User: What is the target?

Reply: It is an SOS cell division inhibitor from an unclassified Marinobacter, possibly just one domain of it. The site is a largely helical, acidic surface near its N-terminus.

User: The target sequence is: MPLTLEKLDDLNDELRQALVAENWSGFSDLNSLIQPAVEGVMTSLRAGEVSPEAVQERLETLQSLCLEAQGGAERTREEARAALKDIQRNQQATRAYHNVQGGPAG
The starting nanobody, numbered sequentially, is: QVQLVEYGGGSVQAGGYLRLSCVASGSVSTIIVMGWYRQAPGKERELVASITSGGTTRYADSVKGRFTISRDNAKNTVYLQMNSLKPEDTAVYYCAAVLDYDSDEEYWGQGTQVTVSS

Structure prediction before any mutation:
């Protein structure tokens, strides 16, 4: 397919936009397109339709984007975990107030 | 059904300029990539320039600094500004587009002749 490099270029642009926006779910939604896009480029490479240098450049860009997104997603997950702990503490405190309020009545 | 139609081809003297445009029409949702390819008689088709939906451009080394690709997403149109034309640029120029990632569908125009006289 003669347009395989071009499709990978667009995918890298979309991944970059998701990364800059810290849209981790959007980045994850694009993940399913990665393997087919790379397979397409490798097929073009084996057929001699594209240069190894052009392929390597694009794969290096893809790798860098994925690695940065992995780190960003991890940081976001840690922040959510801390927030959940605080919410759970407050829920327990609220239930304690409910038990005190409801104890004499029932 | 999607059609690509090229405009702006013609004959010009060396050192001249032309502007090609390619309009996508029909049941078009979103073009993710457009490109210009050219083929001279007896030669292989070669990439001239491409542009992604995100605006990343690529150029053949032989046209860098002379040609500029751009796109108007609202009109599903891509342009190729060709400056400082040389006889070596003489070819049939084809527009090509990919409309989404999930399809193997590639769309190609019929081509437009560009002739540069010395």
């Amino acid at each position: 397919m003669p347009l395989t490099l071009e499709k990978l270029d667009d995918l890298n642009d979309e991944l970059r936009q998701a990364l800059v926006a810290e849209n981790w779910s959007g980045f994850s939604d694009l993940n399913s397109l990665i393997q087919p896009a790379v397979e397409g480029v490798m097929t073009s490479l084996r057929a001699g339709e594209v240069s190894p240098e052009a392929v390597q450049e694009r794969l290096e860009t893809l790798q860098s984007l994925c690695l940065e997104a992995q780190g960003g997603a991890e940081r976001t997950r840690e922040e959510a975990r801390a927030a959940l702990k605080d919410i759970q503490r407050n829920q327990q405190a609220t239930r304690a107030y409910h038990n005190v309020q409801g104890g004499p009545a029932g | 059904q999607v059609q690509l139609v090229e405009y702006g081809g013609g004959s010009v003297q060396a050192g001249g300029y032309l502007r090609l445009s390619c309009v996508a029409s029909g049941s078009v949702s979103t073009i993710i990539v457009m490109g210009w390819y050219r083929q001279a008689p007896g030669k292989e088709r070669e990439l001239v320039a491409s542009i992604t939906s995100g605006g990343t451009t690529r150029y053949a080394d032989s046209v860098k600094g002379r040609f500029t690709i751009s796109r108007d997403n609202a009109k599903n149109t891509v342009y190729l500004q060709m400056n400082s034309l040389k006889p070596e640029d003489t070819a049939v120029y084809y527009c090509a587009a990919v409309l989404d990632y999930d399809s193997d569908e590639e769309y190609w125009g019929q081509g437009t002749q560009v002739t540069v006289s010395s």
How much can we know about this pair?

Reply: All structures and outcomes here are computed, not measured, so real binding may differ. The starting nanobody has no reliable pose. It is our first reference, the best design so far, against which each round's swaps in the binder are judged.

User: Would A96I with S103D, both in CDR3, leave it binding any differently?

Reply: Yes, more weakly, by prediction, so the reference stays. Neither design docks convincingly, so contacts cannot explain the difference.

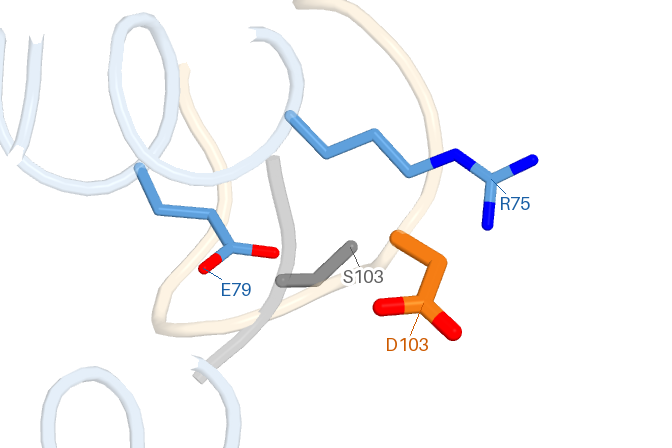
S103D near target Arg75 and Glu79, with the old binder laid onto the new pose, the old side chain gray, the new orange and target residues blue. Here and below, any dashes link polar atoms that lie close in one sampled model; the text follows the consensus of the predictions, so the two can differ.

User: Does S53R in CDR2 raise, lower or preserve binding?

Reply: It raises predicted binding and becomes the reference. A defined pose appears, with Arg53 forming salt bridges to target Asp10 and Glu14. A long, positive side chain suits these acids, which lie one helical turn apart.

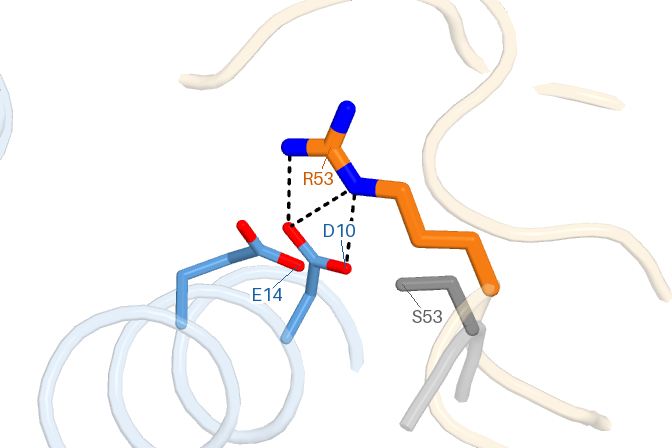
S53R with target Asp10 and Glu14.

User: Would I32R in CDR1 with E106D in CDR3 be a step backward?

Reply: Yes, predicted binding worsens, and the pair is dropped. Position 32 trades packing on target Lys7 for salt bridges to Asp10 and Glu14, while 106 moves from target Pro2 to Leu3 and pairs with Lys7. The binder's Leu47 and Ser50 lose their hold on target Leu3 and Glu6, but the contacts don't clearly explain the decline.

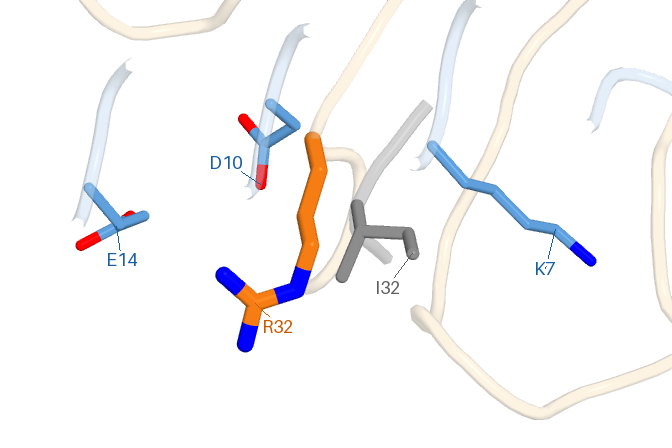
I32R with target Lys7, Asp10 and Glu14.

User: Is D104L with E106D a gain, a loss or neutral?

Reply: A large predicted loss. In the reference, these CDR3 acids sit by the target's first two residues, Asp104 only grazing them. The variant has no dependable pose, and neither swap can be singled out.

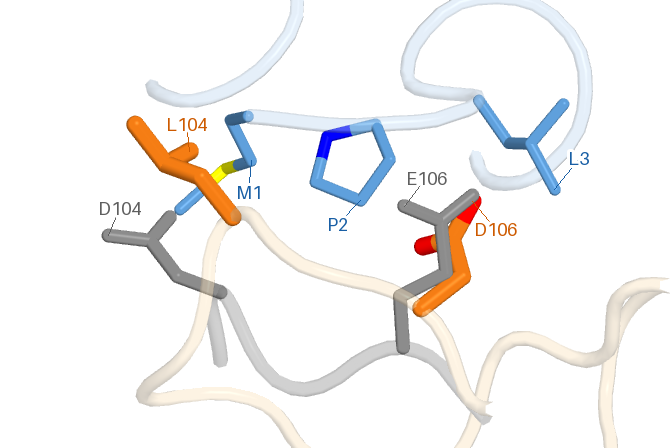
D104L and E106D laid onto the earlier pose, near target Met1, Pro2 and Leu3.

User: Up, down or flat after R53W with G54Y?

Reply: Far down in the prediction, with no settled pose. Tryptophan cannot replace Arg53's salt bridges, and tyrosine adds bulk where Gly54 brushed target Asp10 and Asp13. Losing the charge is a likely cause.

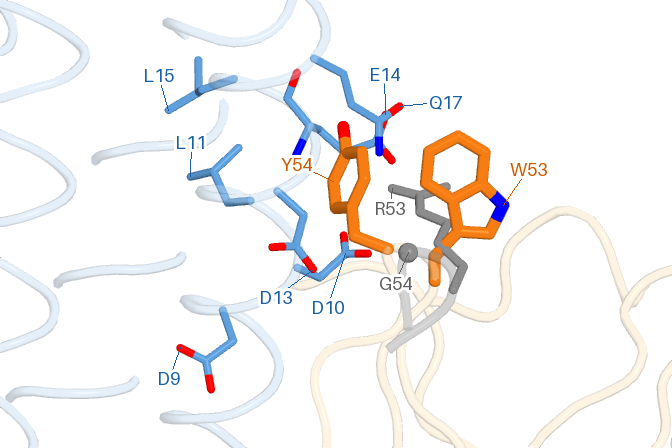
R53W and G54Y laid onto the earlier pose, near target Asp10, Asp13 and Glu14.

User: Hypothetically, would I32A with D100T make binding worse or better?

Reply: Much worse, as modelled, and the pose is lost. Ile32 packed against target Lys7, and Asp100 in CDR3 made a backbone hydrogen bond with it. Shrinking one and neutralizing the other may loosen the grip on that lysine.

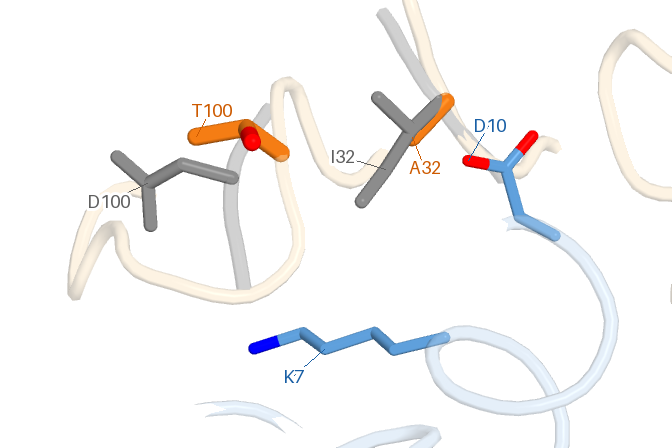
D100T and I32A laid onto the earlier pose, near target Lys7 and Asp10.

User: Would S50E with D102E change binding?

Reply: Yes, it is predicted to be far weaker, without a credible pose. Ser50 in CDR2 hydrogen-bonded to target Glu6, so a glutamate there may be repelled. Asp102 in CDR3 rested on target Pro36, and lengthening it could also contribute.

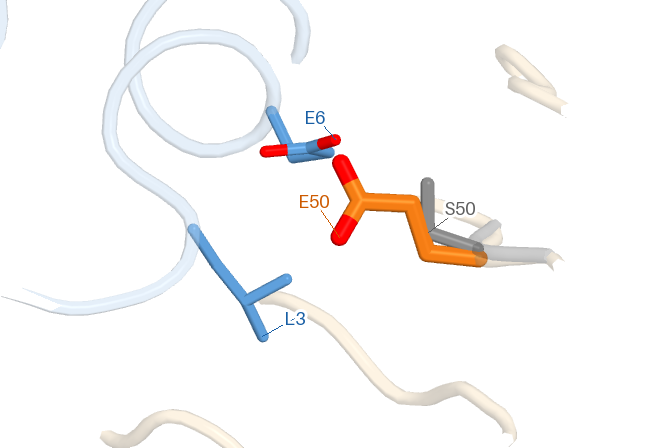
S50E laid onto the earlier pose, near target Leu3 and Glu6.

User: Does I32R with G54L raise, lower or preserve binding?

Reply: It raises predicted binding, and both swaps join Arg53 in the reference. Arg32 leaves target Lys7 to pair with Asp10. Leu54 lies against target Asp13, Glu14 and Gln17, covering helix surface that glycine hardly reached. Framework Tyr37 and Arg45 pick up target Met1, and Tyr37 bonds to Glu6 in place of Ser50. Since I32R also appeared in a losing pair, Leu54 may be the difference, though it is not tested alone.

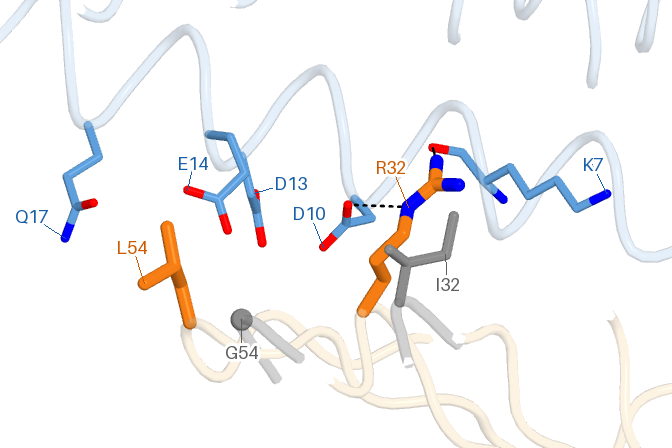
G54L and I32R with target Lys7, Asp10, Asp13, Glu14 and Gln17.

User: Would T30I with E106D be a step backward?

Reply: No, a predicted step forward, and both are kept. The shorter Asp106 still packs on target Leu3 and adds a salt bridge to Lys7. The binder's Val33 and Tyr101 gain packing on target Asp10 and Lys7, respectively. Position 30 in CDR1 makes no lasting contact either way. The bridge plausibly helps, but E106D was in two losing pairs, so context seems to matter.

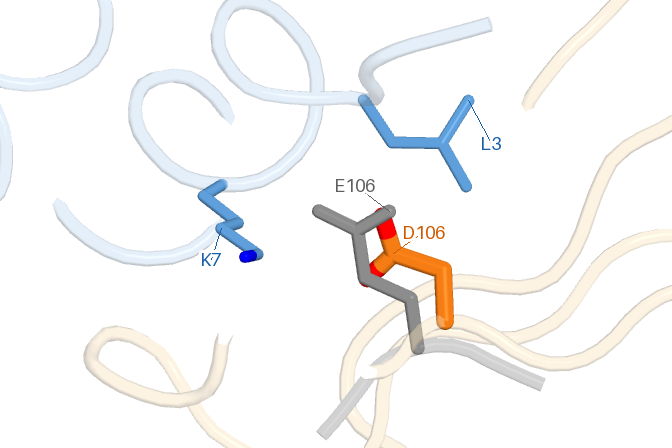
E106D with target Leu3 and Lys7.

User: Gain, loss or neutral for Y101K with D106W?

Reply: A large computed loss, leaving no trustworthy pose. Tyr101 in CDR3 packed against target Lys7, Asp10, Leu11 and Leu33 and hydrogen-bonded to Asp10. Lysine lacks its ring and brings positive charge near target Lys7, while tryptophan gives up Asp106's salt bridge.

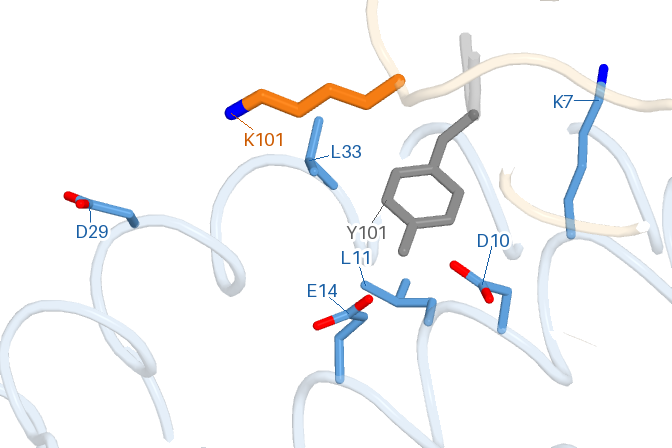
Y101K laid onto the earlier pose, near target Lys7, Asp10, Leu11 and Leu33.

User: Up, down or flat after T52N with R58T?

Reply: Down, by prediction. In CDR2, Asn52 hydrogen-bonds to target Asp10 and Asp13 but lacks threonine's packing. The binder's Arg58 had bridged target Asp9 and Glu57, despite the target's own Arg58 nearby, whereas Thr58 makes no steady contact. Those lost bridges may outweigh any relief from repulsion.

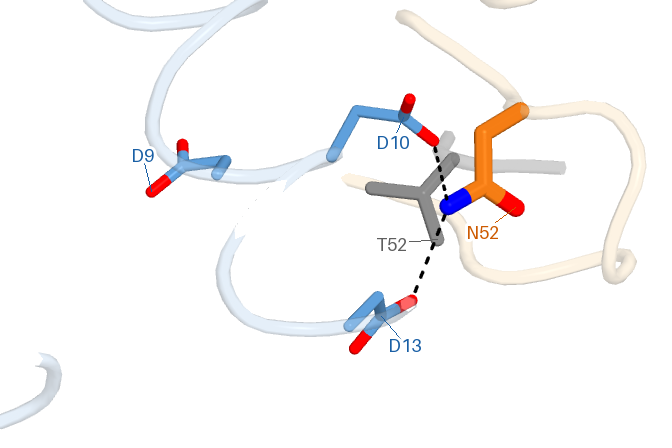
T52N with target Asp9, Asp10 and Asp13.

User: Would V28S with Y101F make binding worse or better?

Reply: Much worse, the prediction says. Phe101 keeps the ring's packing but cannot hydrogen-bond to target Asp10, and Arg53's backbone bond to that residue also goes. Position 28 in CDR1 stays off the interface, which points to the missing hydroxyl without proving it.

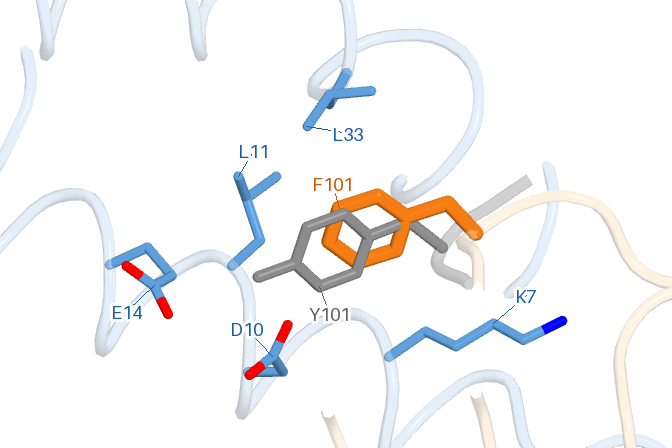
Y101F with target Lys7, Asp10, Leu11, Glu14 and Leu33.

User: Would T52S with Y101L bind any differently?

Reply: Yes, far more weakly, as modelled. Ser52 only skims the helix, losing threonine's packing and its hydrogen bond to target Asp13. Leu101 neither reaches target Leu33 nor bonds to Asp10. Every replacement tried for Tyr101 lacks its hydroxyl, which suggests that group matters.

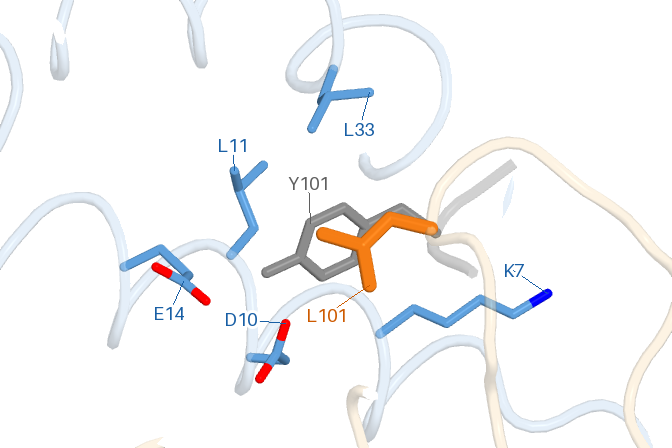
Y101L with target Lys7, Asp10, Leu11, Glu14 and Leu33.

User: Does S50A with V98P raise, lower or preserve binding?

Reply: It lowers predicted binding sharply. Ala50 sits closer on target Glu6 than serine did, and Pro98 in CDR3 packs on target Leu3 and Lys7, as valine did. Elsewhere, the binder's Arg58 trades target Glu57 for Glu6, and Arg45 leaves target Met1. Proline may reshape the loop, but the contacts hardly explain so large a fall.

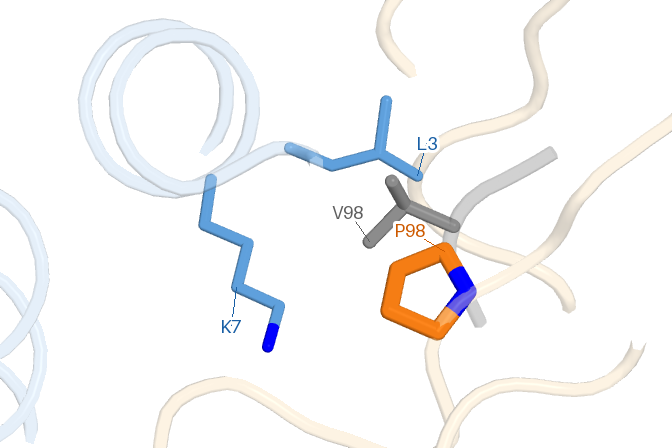
V98P with target Leu3 and Lys7.

User: Would R32Y with D106N be a step backward?

Reply: Yes, binding is expected to worsen. Arg32, which in the reference packs on target Asp10 and bridges to Glu14, becomes a tyrosine that scarcely meets Asp10. Asn106 keeps target Leu3 and bonds to Met1's backbone but loses the bridge to Lys7. Neutral groups seem to be poor substitutes for these two charge pairs.

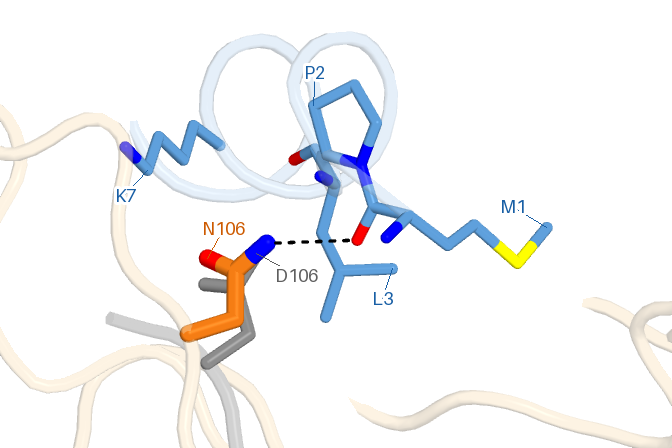
D106N with target Met1, Pro2, Leu3 and Lys7.

User: Gain, loss or neutral for R53S?

Reply: A large predicted loss. The salt bridge to target Glu14 and the backbone bond to Asp10 vanish, and Ser53 keeps no regular contact. The binder shifts, with Thr52 moving from target Asp9 and Asp10 to Glu14. This lone reversal supports Arg53 as an anchor.

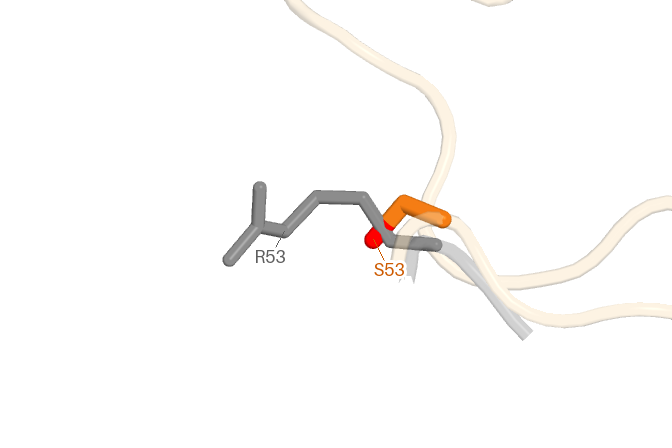
R53S with the old binder laid onto the new pose and no target residue close enough to draw.

User: Up, down or flat after T52D with R58L?

Reply: Far down in the prediction, with no firm pose. Asp52 would put a negative charge where threonine nestled among target Asp9, Asp10 and Asp13, and Leu58 cannot bridge to target Asp9 or Glu57. Both probably spoil the charge match.

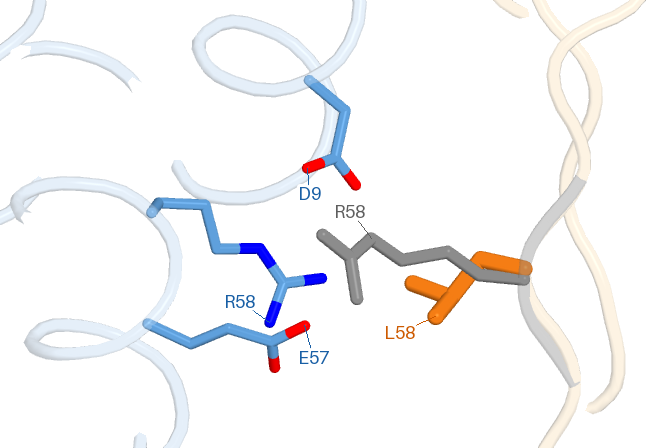
R58L laid onto the earlier pose, near target Asp9, Glu57 and Arg58.

User: Which design comes out best?

Reply: The reference from round nine, carrying T30I, I32R, S53R, G54L and E106D. It is predicted to bind far better than the start, with moderate confidence in its interface.

Its sequence is: QVQLVEYGGGSVQAGGYLRLSCVASGSVSIIRVMGWYRQAPGKERELVASITRLGTTRYADSVKGRFTISRDNAKNTVYLQMNSLKPEDTAVYYCAAVLDYDSDEDYWGQGTQVTVSS

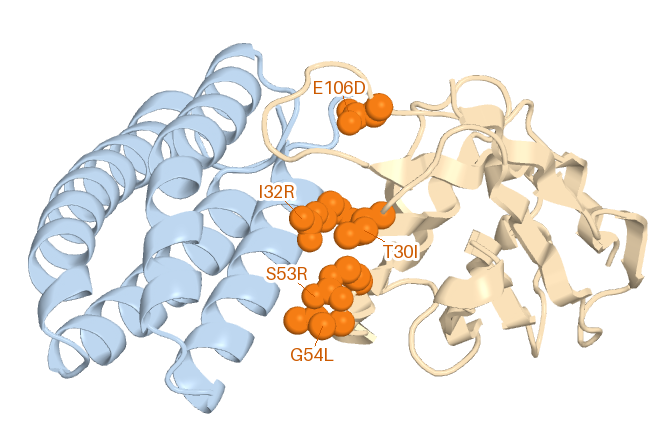
The final complex, with the target pale blue, the binder pale orange and side chains that differ from the start as orange spheres.

User: What does this target want from a binder?

Reply: The predictions favor positive charge facing its acids: arginine at binder position 53 above all, and at 32, both pairing with target Glu14, plus arginine at 58 for target Asp9 and Glu57. They favor threonine at 52 and leucine at 54 along the helix around target Asp13.

In CDR3, they favor tyrosine at 101, whose ring reaches target Leu11 and Leu33 while its hydroxyl holds Asp10, and aspartate at 106 opposite target Lys7. The binder's Val98 and framework Tyr37, Arg45 and Trp108 together cover target Met1 and Leu3.

They disfavor acids at 50 or 52, proline at 98, replacing Tyr101 and removing the salt-bridging charges. Only Arg53 is tested alone, so the other preferences are inferred from paired swaps and contacts.